The starting design was a helical minibinder of 80 residues, with its first two helices resting against a largely helical face of its target, a DUF4364 domain-containing protein from Bacillota. Every structure here was predicted, and every binding outcome was inferred from those predictions rather than measured.

The target's sequence was: MERFGFIHEKLDIKILILFVLSRLPSPVSFETLSDLVMVDDGFDYFEYSQCLAELVRTGHIEQNENSYKITTLGAEHGDTVESSIPYSVRSRAERKAQPLIAKMKRDRQILTSHEMQKDGGVKVSLSLSDGIGNVISMSVLSSDEEQAKTIEKNFRSGAENIYHKIIKLLTEQE

The binder began as: MTILEVSDEAAEEEFYAEIAEDIEEYLEYWEEKGVDIDEGLEFLAYVPIKKIEKAVEEGILDSADSELYEELKEIVREYQ

The two are predicted to dock like this:
Amino acid sequence: MERFGFIHEKLDIKILILFVLSRLPSPVSFETLSDLVMVDDGFDYFEYSQCLAELVRTGHIEQNENSYKITTLGAEHGDTVESSIPYSVRSRAERKAQPLIAKMKRDRQILTSHEMQKDGGVKVSLSLSDGIGNVISMSVLSSDEEQAKTIEKNFRSGAENIYHKIIKLLTEQE
Amino acid sequence: MTILEVSDEAAEEEFYAEIAEDIEEYLEYWEEKGVDIDEGLEFLAYVPIKKIEKAVEEGILDSADSELYEELKEIVREYQ
Repeated sequence: MERFGFIHEKLDIKILILFVLSRLPSPVSFETLSDLVMVDDGFDYFEYSQCLAELVRTGHIEQNENSYKITTLGAEHGDTVESSIPYSVRSRAERKAQPLIAKMKRDRQILTSHEMQKDGGVKVSLSLSDGIGNVISMSVLSSDEEQAKTIEKNFRSGAENIYHKIIKLLTEQE
Repeated sequence: MTILEVSDEAAEEEFYAEIAEDIEEYLEYWEEKGVDIDEGLEFLAYVPIKKIEKAVEEGILDSADSELYEELKEIVREYQ
């Protein structure tokens, strides 16, 4: 069991929570966050849960139902103090979070949605990014919701190929 | 007094003024939200302590010797 001299154990748990949450590109559930943060034998689930609730109350973390994300305050404070957590603990937490981070980044690269219009049509919004910037963003009008869902499904499954075909069509002369 | 000496003093004064302002804004936020200050007190003190220590490492400050730094350290000691 490790001791910090004058540093409170709750403080370390809070720093670790902010460290993990700051590396996630999207909000997460309570269950997912606890799985990612519980990488050290020095604290238990009850201590973790209390620290998380305190961070929400102090404005370091924003909670909307079962969705948690770091606030500007939490990111600034967490960045300032994250080196207080031993490298081995930070490394374990980062490695544990990496598969989810990668998945979240991939999911954010292809975005689709649709919105019913007042006139009965359906507006379909589609975008593809490469992690650096927007590659293509477009809106298309669909005749009904079933067609909109098909457009979203096909875009999500083959967005890059669709983008290349669009570029080819727009740059080719016939 | 040289231009460099004046710049160093002004930079340190600005650094500590920003620290004090951040602390006041944070306290006002918690008071407005009705937050129990004991829940945030350690973070309130620890963050500025680390900022001051990093500033010494980066050469912005010559040392951590200041009235504010000692007050922050005392706060942390009282609530351990």

The binder's second helix supplied most of the interface. Its Phe43 lay among the target's Leu11, Lys14, Leu18, His77 and Val81. One turn along, Tyr46 met the target's Leu11, Ile15 and Val81 and hydrogen-bonded to its Ser84. The binder's Val47, Lys50 and Lys51 covered the area around target Thr80 and Val81, while its Glu39 formed a salt bridge with target Arg57. From the first helix, Tyr26 leaned on target Leu73 and His77, and Trp30 hydrogen-bonded to the backbone of target Thr58.

Each round made mutations in the best binder so far, which I'll call the working design.

Round one put phenylalanine in place of Tyr29, tyrosine in place of Phe43 and leucine in place of Lys54. These were predicted to destabilize the complex and were dropped. The ring at 43 left the target's His77 and Val81 for its Ile15, Leu55 and His60, while the other two positions only grazed the surface. That shift may have been costly, but no mutation was isolated.

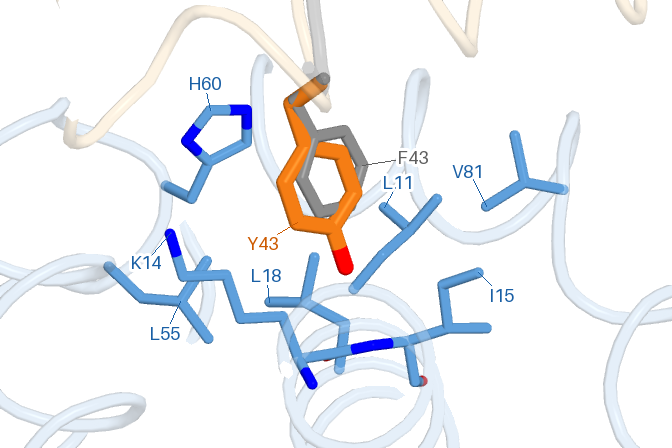
Tyrosine (orange) in place of the binder's Phe43 (gray), with target residues including Leu11, Leu18 and His60 in blue. Dashes in these pictures mark polar contacts in a single prediction; only those that persist from model to model count as bonds in the text.

Round two tried aspartate in place of Val35, leucine in place of Lys50 and tyrosine in place of Lys51. The prediction was a large destabilization, so the working design stood. The old side chains had touched target Arg57, Thr58, Thr80 and Val81; the variant could not be placed reliably, leaving the cause uncertain.

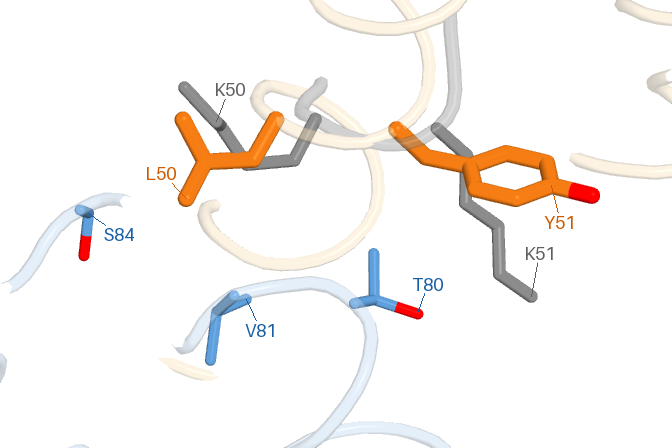
Leucine in place of Lys50 and tyrosine in place of Lys51, with target Thr80, Val81 and Ser84.

In round three came serine in place of Thr2, phenylalanine in place of Tyr16 and arginine in place of Lys33. Together they were predicted to stabilize the complex, and all were kept. None touched the target consistently, before or after. Elsewhere, binder Tyr26 lost target His77 but hydrogen-bonded to the Thr58 backbone, and binder Val35 lost its contact with that threonine. The contacts offered no clear explanation.

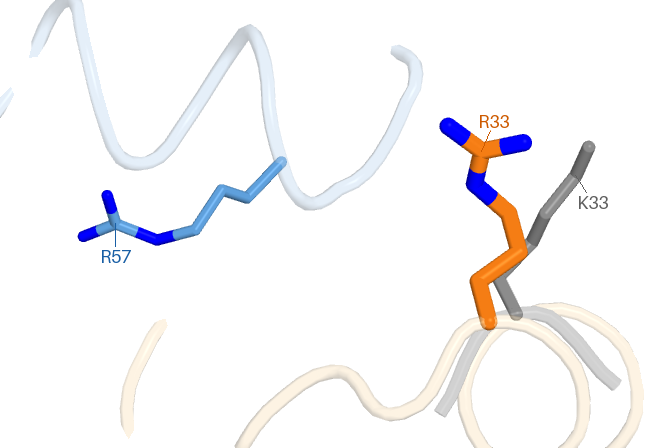
Arginine in place of Lys33, with target Arg57.

Round four put phenylalanine in place of Tyr46. This was predicted to stabilize the complex and joined the working design. The ring still met target Leu11, Ile15, Val81 and Ser84, although the hydrogen bond to the serine was gone. Among other shifts, binder Phe43 reached target Ile15, and binder Tyr26 traded its new hydrogen bond for a return to target His77. A hydroxyl is costly to take out of water, so this mostly nonpolar patch probably suited the plain ring better.

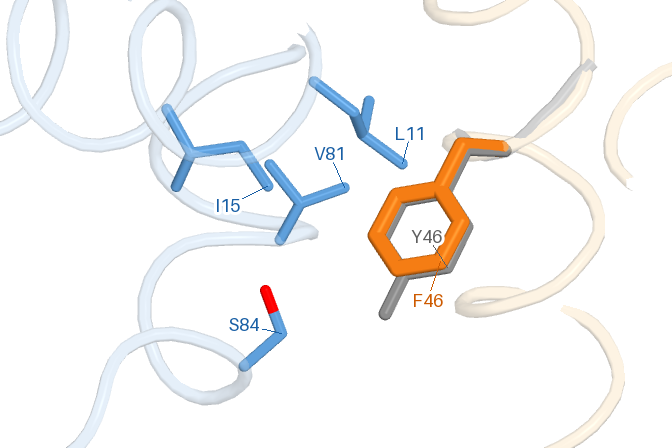
Phenylalanine in place of Tyr46, with target Leu11, Ile15, Val81 and Ser84.

Round five combined alanine in place of Val35 with isoleucine in place of both Phe43 and Phe46. Predicted stability fell sharply, and the set was discarded. No dependable binding arrangement emerged. Isoleucine is hydrophobic but short and branched, and perhaps could not cover what the rings had covered between target Leu11 and Val81.

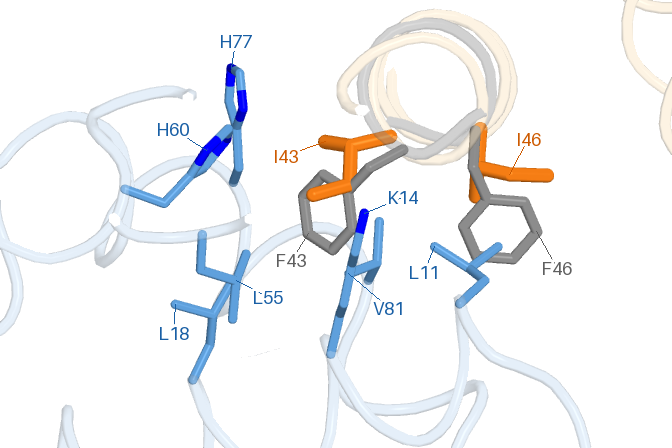
Isoleucine in place of Phe43 and Phe46, with target residues including Leu11, Leu18 and Val81.

Round six brought valine in place of Ala20, asparagine in place of Tyr26 and valine in place of Ile49. Predicted stability was essentially unchanged, and they were not kept. Positions 20 and 49 made no lasting target contact. Asn26 retained target Leu73 and lost His77, suggesting that a ring at 26 was dispensable.

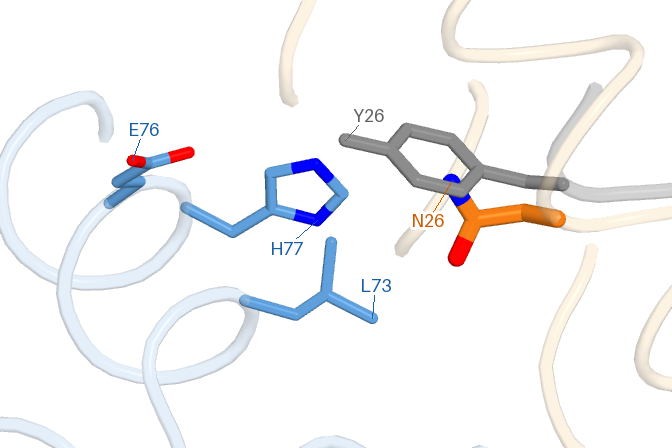
Asparagine in place of Tyr26, with target Leu73, Glu76 and His77.

Round seven tested phenylalanine in place of Tyr29 alone. It was predicted to destabilize the complex and was set aside. The tyrosine had lacked a steady partner, whereas the phenylalanine met target Gly59, and binder Arg33 gained hydrogen bonds to the target backbone. Binder Phe43, however, lost target Ile15. Possibly the added contact at the edge disturbed the centre.

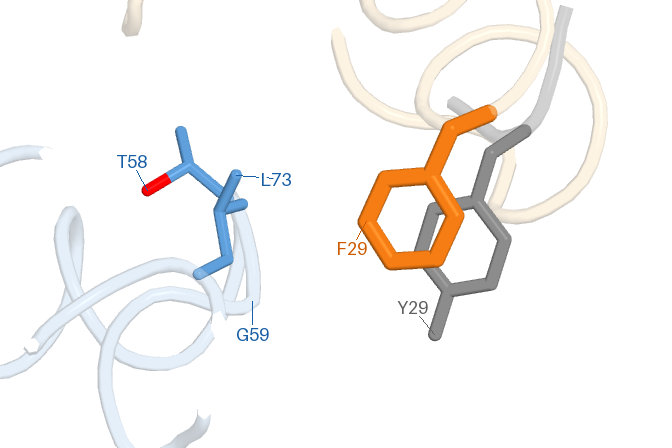
Phenylalanine in place of Tyr29, with target Thr58, Gly59 and Leu73.

For round eight, the mutations were arginine in place of Glu42, lysine in place of Phe43 and serine in place of Phe46. They were predicted to destabilize the complex severely, and none survived. All three original residues had touched target Leu11. The variant's placement was uncertain, but charged and polar groups were presumably poor partners for that greasy surface.

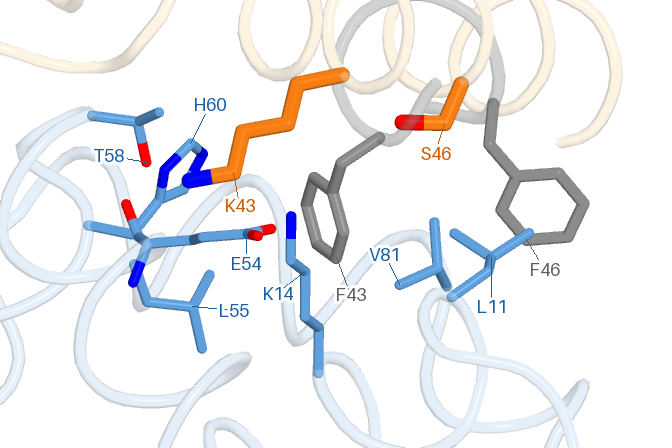
Lysine in place of Phe43 and serine in place of Phe46, overlaid on the earlier design's pose, with target residues including Leu11, Lys14 and Val81.

Round nine used glutamine in place of Tyr26, leucine in place of Trp30 and glycine in place of Phe46. A large predicted destabilization ruled them out. Gln26 only brushed the target, and Leu30 touched target Thr58 without the tryptophan's hydrogen bond. Gly46, having no side chain, scarcely reached target Leu11, and binder Phe43 lost target Ile15 and Val81. Any of these losses could have contributed.

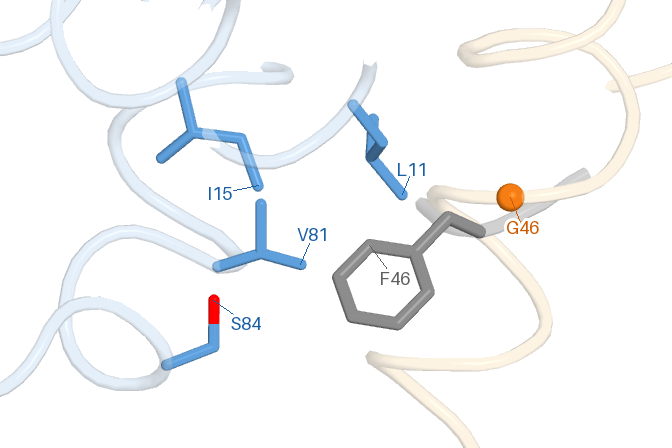
Glycine in place of Phe46, with target Leu11, Ile15, Val81 and Ser84.

Round ten put isoleucine in place of Phe46. That alone was predicted to destabilize the complex greatly, so phenylalanine stayed. Of the ring's target partners, isoleucine kept only Leu11, and the binder's Phe43 and Val47 both lost target Val81. Hydrophobicity was apparently insufficient without the ring's reach and flat shape.

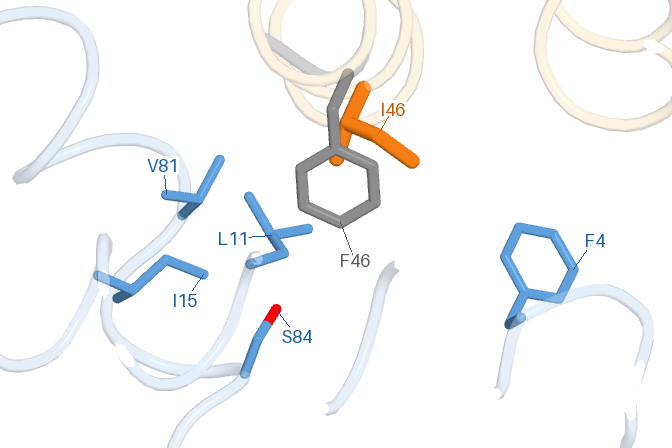
Isoleucine in place of Phe46, with target Phe4, Leu11, Ile15, Val81 and Ser84.

Round eleven introduced alanine in place of Ser7, tyrosine in place of Trp30 and aspartate in place of Glu39. The complex was predicted to be destabilized, and the working design stood. Position 7 had no steady target contact. Tyr30 lost the hydrogen bond to target Thr58, while the shorter Asp39 kept the salt bridge but no longer nestled against target Glu54 and Arg57. Either change might have mattered.

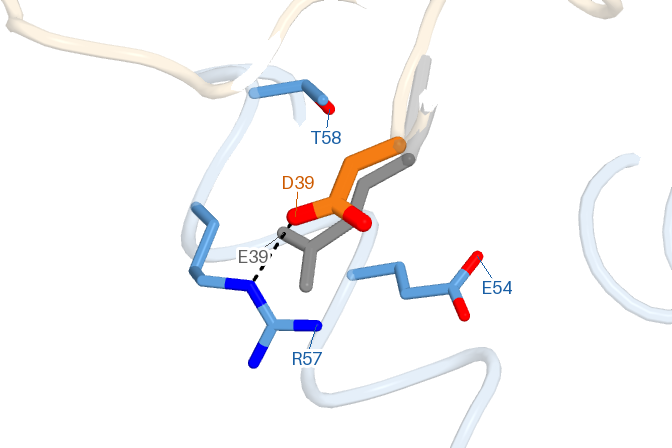
Aspartate in place of Glu39, with target Glu54, Arg57 and Thr58.

Round twelve introduced lysine in place of Glu5, threonine in place of Tyr26 and, again, aspartate in place of Glu39. This set was predicted to stabilize the complex and was carried forward. Position 5 made no consistent contact, and Thr26 only skimmed the tyrosine's target partners. Asp39 kept the salt bridge and still lay against target Glu54. These contacts did not explain the gain, though the result cast suspicion on the previous round's loss of tryptophan.

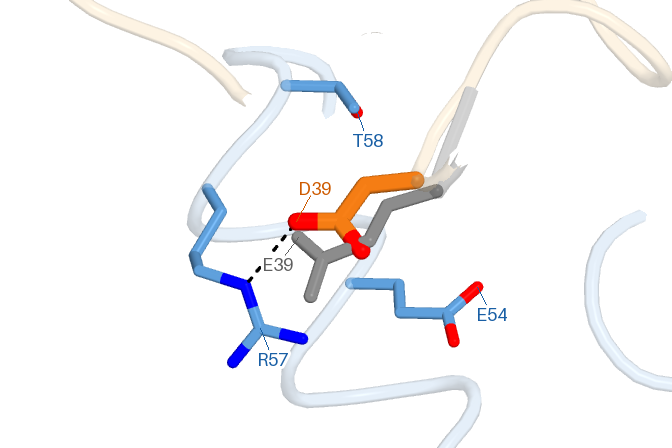
Aspartate in place of Glu39, beside the target's Glu54, Arg57 and Thr58.

Round thirteen tried alanine in place of Ser7, aspartate in place of Glu28 and glutamate in place of Asp39. Predicted stability held level, and nothing was adopted. Positions 7 and 28 lacked steady target partners, and the longer Glu39 regained close contact with target Arg57 to no evident benefit.

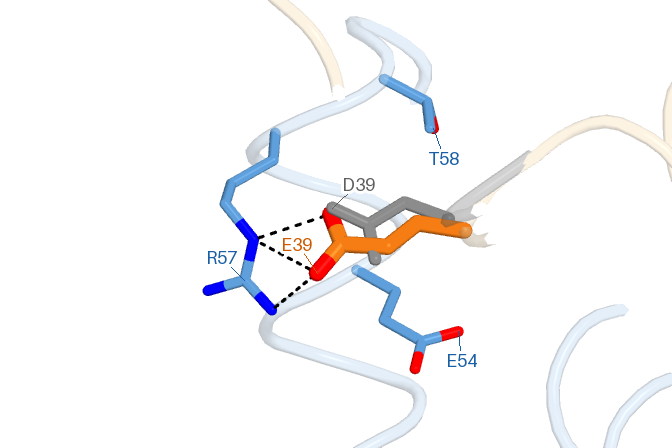
Glutamate in place of Asp39, with target Glu54, Arg57 and Thr58.

In round fourteen came lysine in place of Ile3, alanine in place of Ser7 and glutamate in place of Asp39. The predicted effect was neutral, leaving the working design as it was. Positions 3 and 7 stayed out of the interface, Glu39 again leaned on target Arg57, and binder Asp22 gained a hydrogen bond to target His77. Either acid, it seemed, could serve at 39.

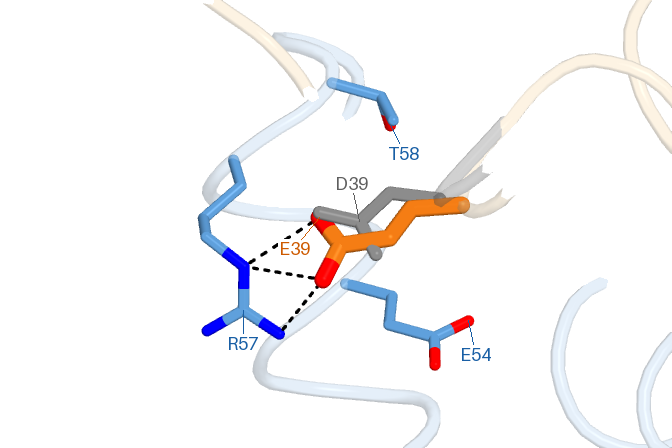
Glutamate in place of Asp39, beside the target's Glu54, Arg57 and Thr58.

Round fifteen put tyrosine in place of Phe43, arginine in place of Lys50 and valine in place of Lys54. They were predicted neither to stabilize nor to destabilize the complex appreciably, and were not retained. Unlike in round one, Tyr43 kept all the phenylalanine's partners, and it hydrogen-bonded to the backbone of target Gly78. Arg50 added a hydrogen bond to target Ser83, while position 54 lost its faint contact. The new bonds may only have repaid the cost of shedding water.

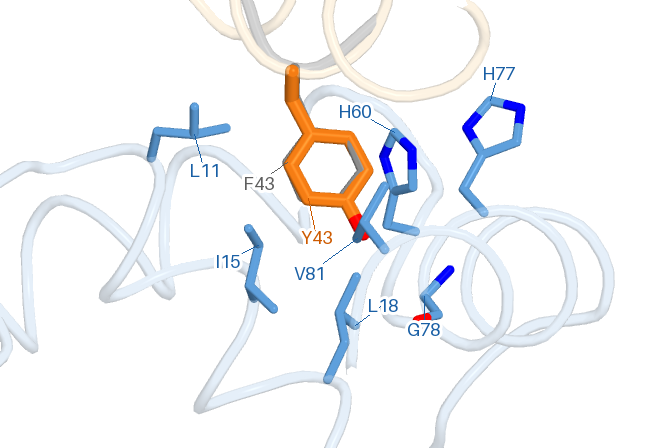
Tyrosine in place of Phe43, with target residues including Leu18, His60, His77 and Gly78.

Round sixteen tested arginine in place of Phe46. It was predicted to destabilize the complex heavily and was dropped. Arginine kept target Leu11 but lost Ile15, Val81 and Ser84. Despite its length, a flexible, charged side chain appeared unable to stand in for the ring.

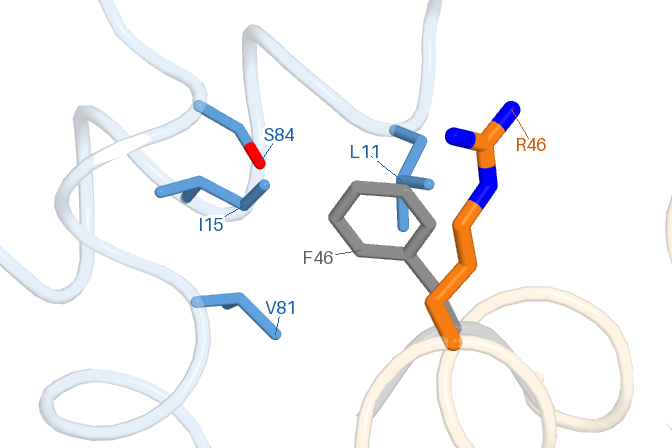
Arginine in place of Phe46, with target Leu11, Ile15, Val81 and Ser84.

Round seventeen combined isoleucine in place of Arg33, proline in place of Phe43 and tyrosine in place of Phe46. Strong destabilization was predicted, and all were discarded. The variant had no reliable placement. Proline removed a central ring and may have distorted the helix, and tyrosine undid round four's mutation, but their effects could not be separated.

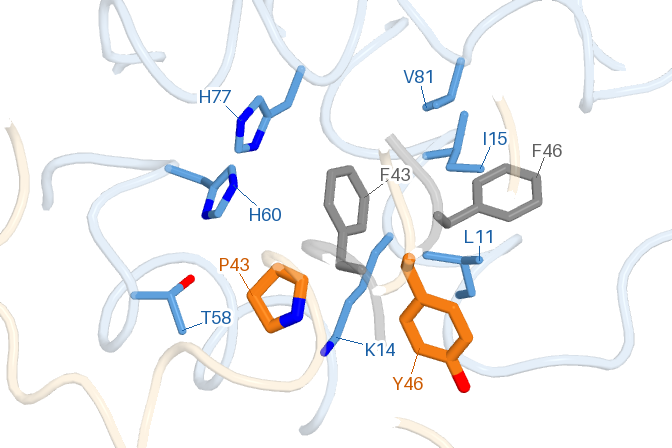
Proline in place of Phe43 and tyrosine in place of Phe46, with target residues including Leu11, Ile15 and Val81.

Round eighteen put lysine in place of Glu78. Predicted stability hardly moved, and glutamate stayed. Neither side chain, out on the binder's third helix, held any steady contact with the target.

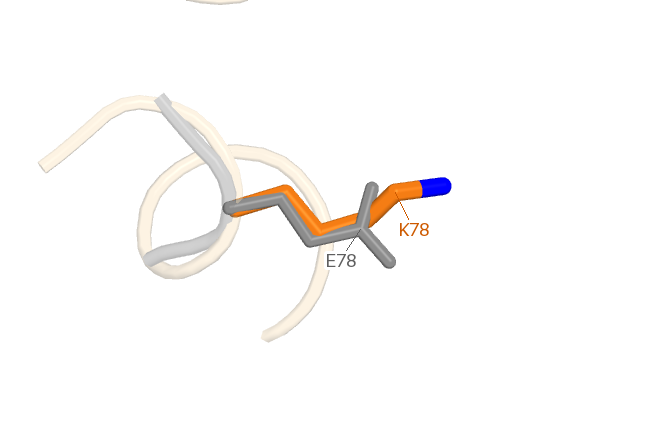
Lysine in place of Glu78, with no target residue near enough to draw.

The best design was therefore the one from round twelve, predicted to form a far more stable complex than the start, with a confidently modelled interface. It carried serine in place of Thr2, lysine in place of Glu5, phenylalanine in place of Tyr16 and Tyr46, threonine in place of Tyr26, arginine in place of Lys33 and aspartate in place of Glu39.

Its sequence was: MSILKVSDEAAEEEFFAEIAEDIEETLEYWEERGVDIDDGLEFLAFVPIKKIEKAVEEGILDSADSELYEELKEIVREYQ

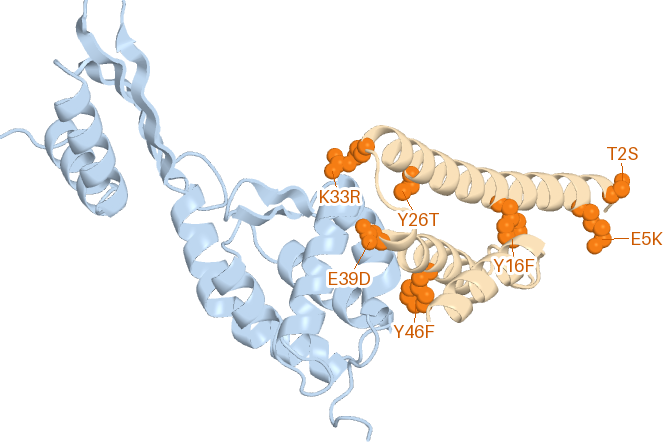
The whole final complex, with the target pale blue, the binder pale orange and side chains that differ from the start as orange spheres.

So what did this target want? Above all, the predictions favored aromatic rings at binder positions 43 and 46, covering the target's nonpolar surface around Leu11, Ile15, Leu18 and Val81. Phenylalanine was the best residue tried at 46; it also served at 43, where tyrosine was tolerated in one combination. Around that core, the favored designs kept binder Trp30 bonded to the target's Thr58 backbone, either acid at 39 paired with target Arg57, and binder Val47, Lys50 and Lys51 near target Thr80 and Val81. On the binder's first helix, tyrosine was preferred to phenylalanine at 29, while 26 accepted smaller polar residues. The predictions argued against trading the central rings for small, branched, charged or helix-breaking residues, and against assuming that an extra hydrogen bond would make the complex more stable.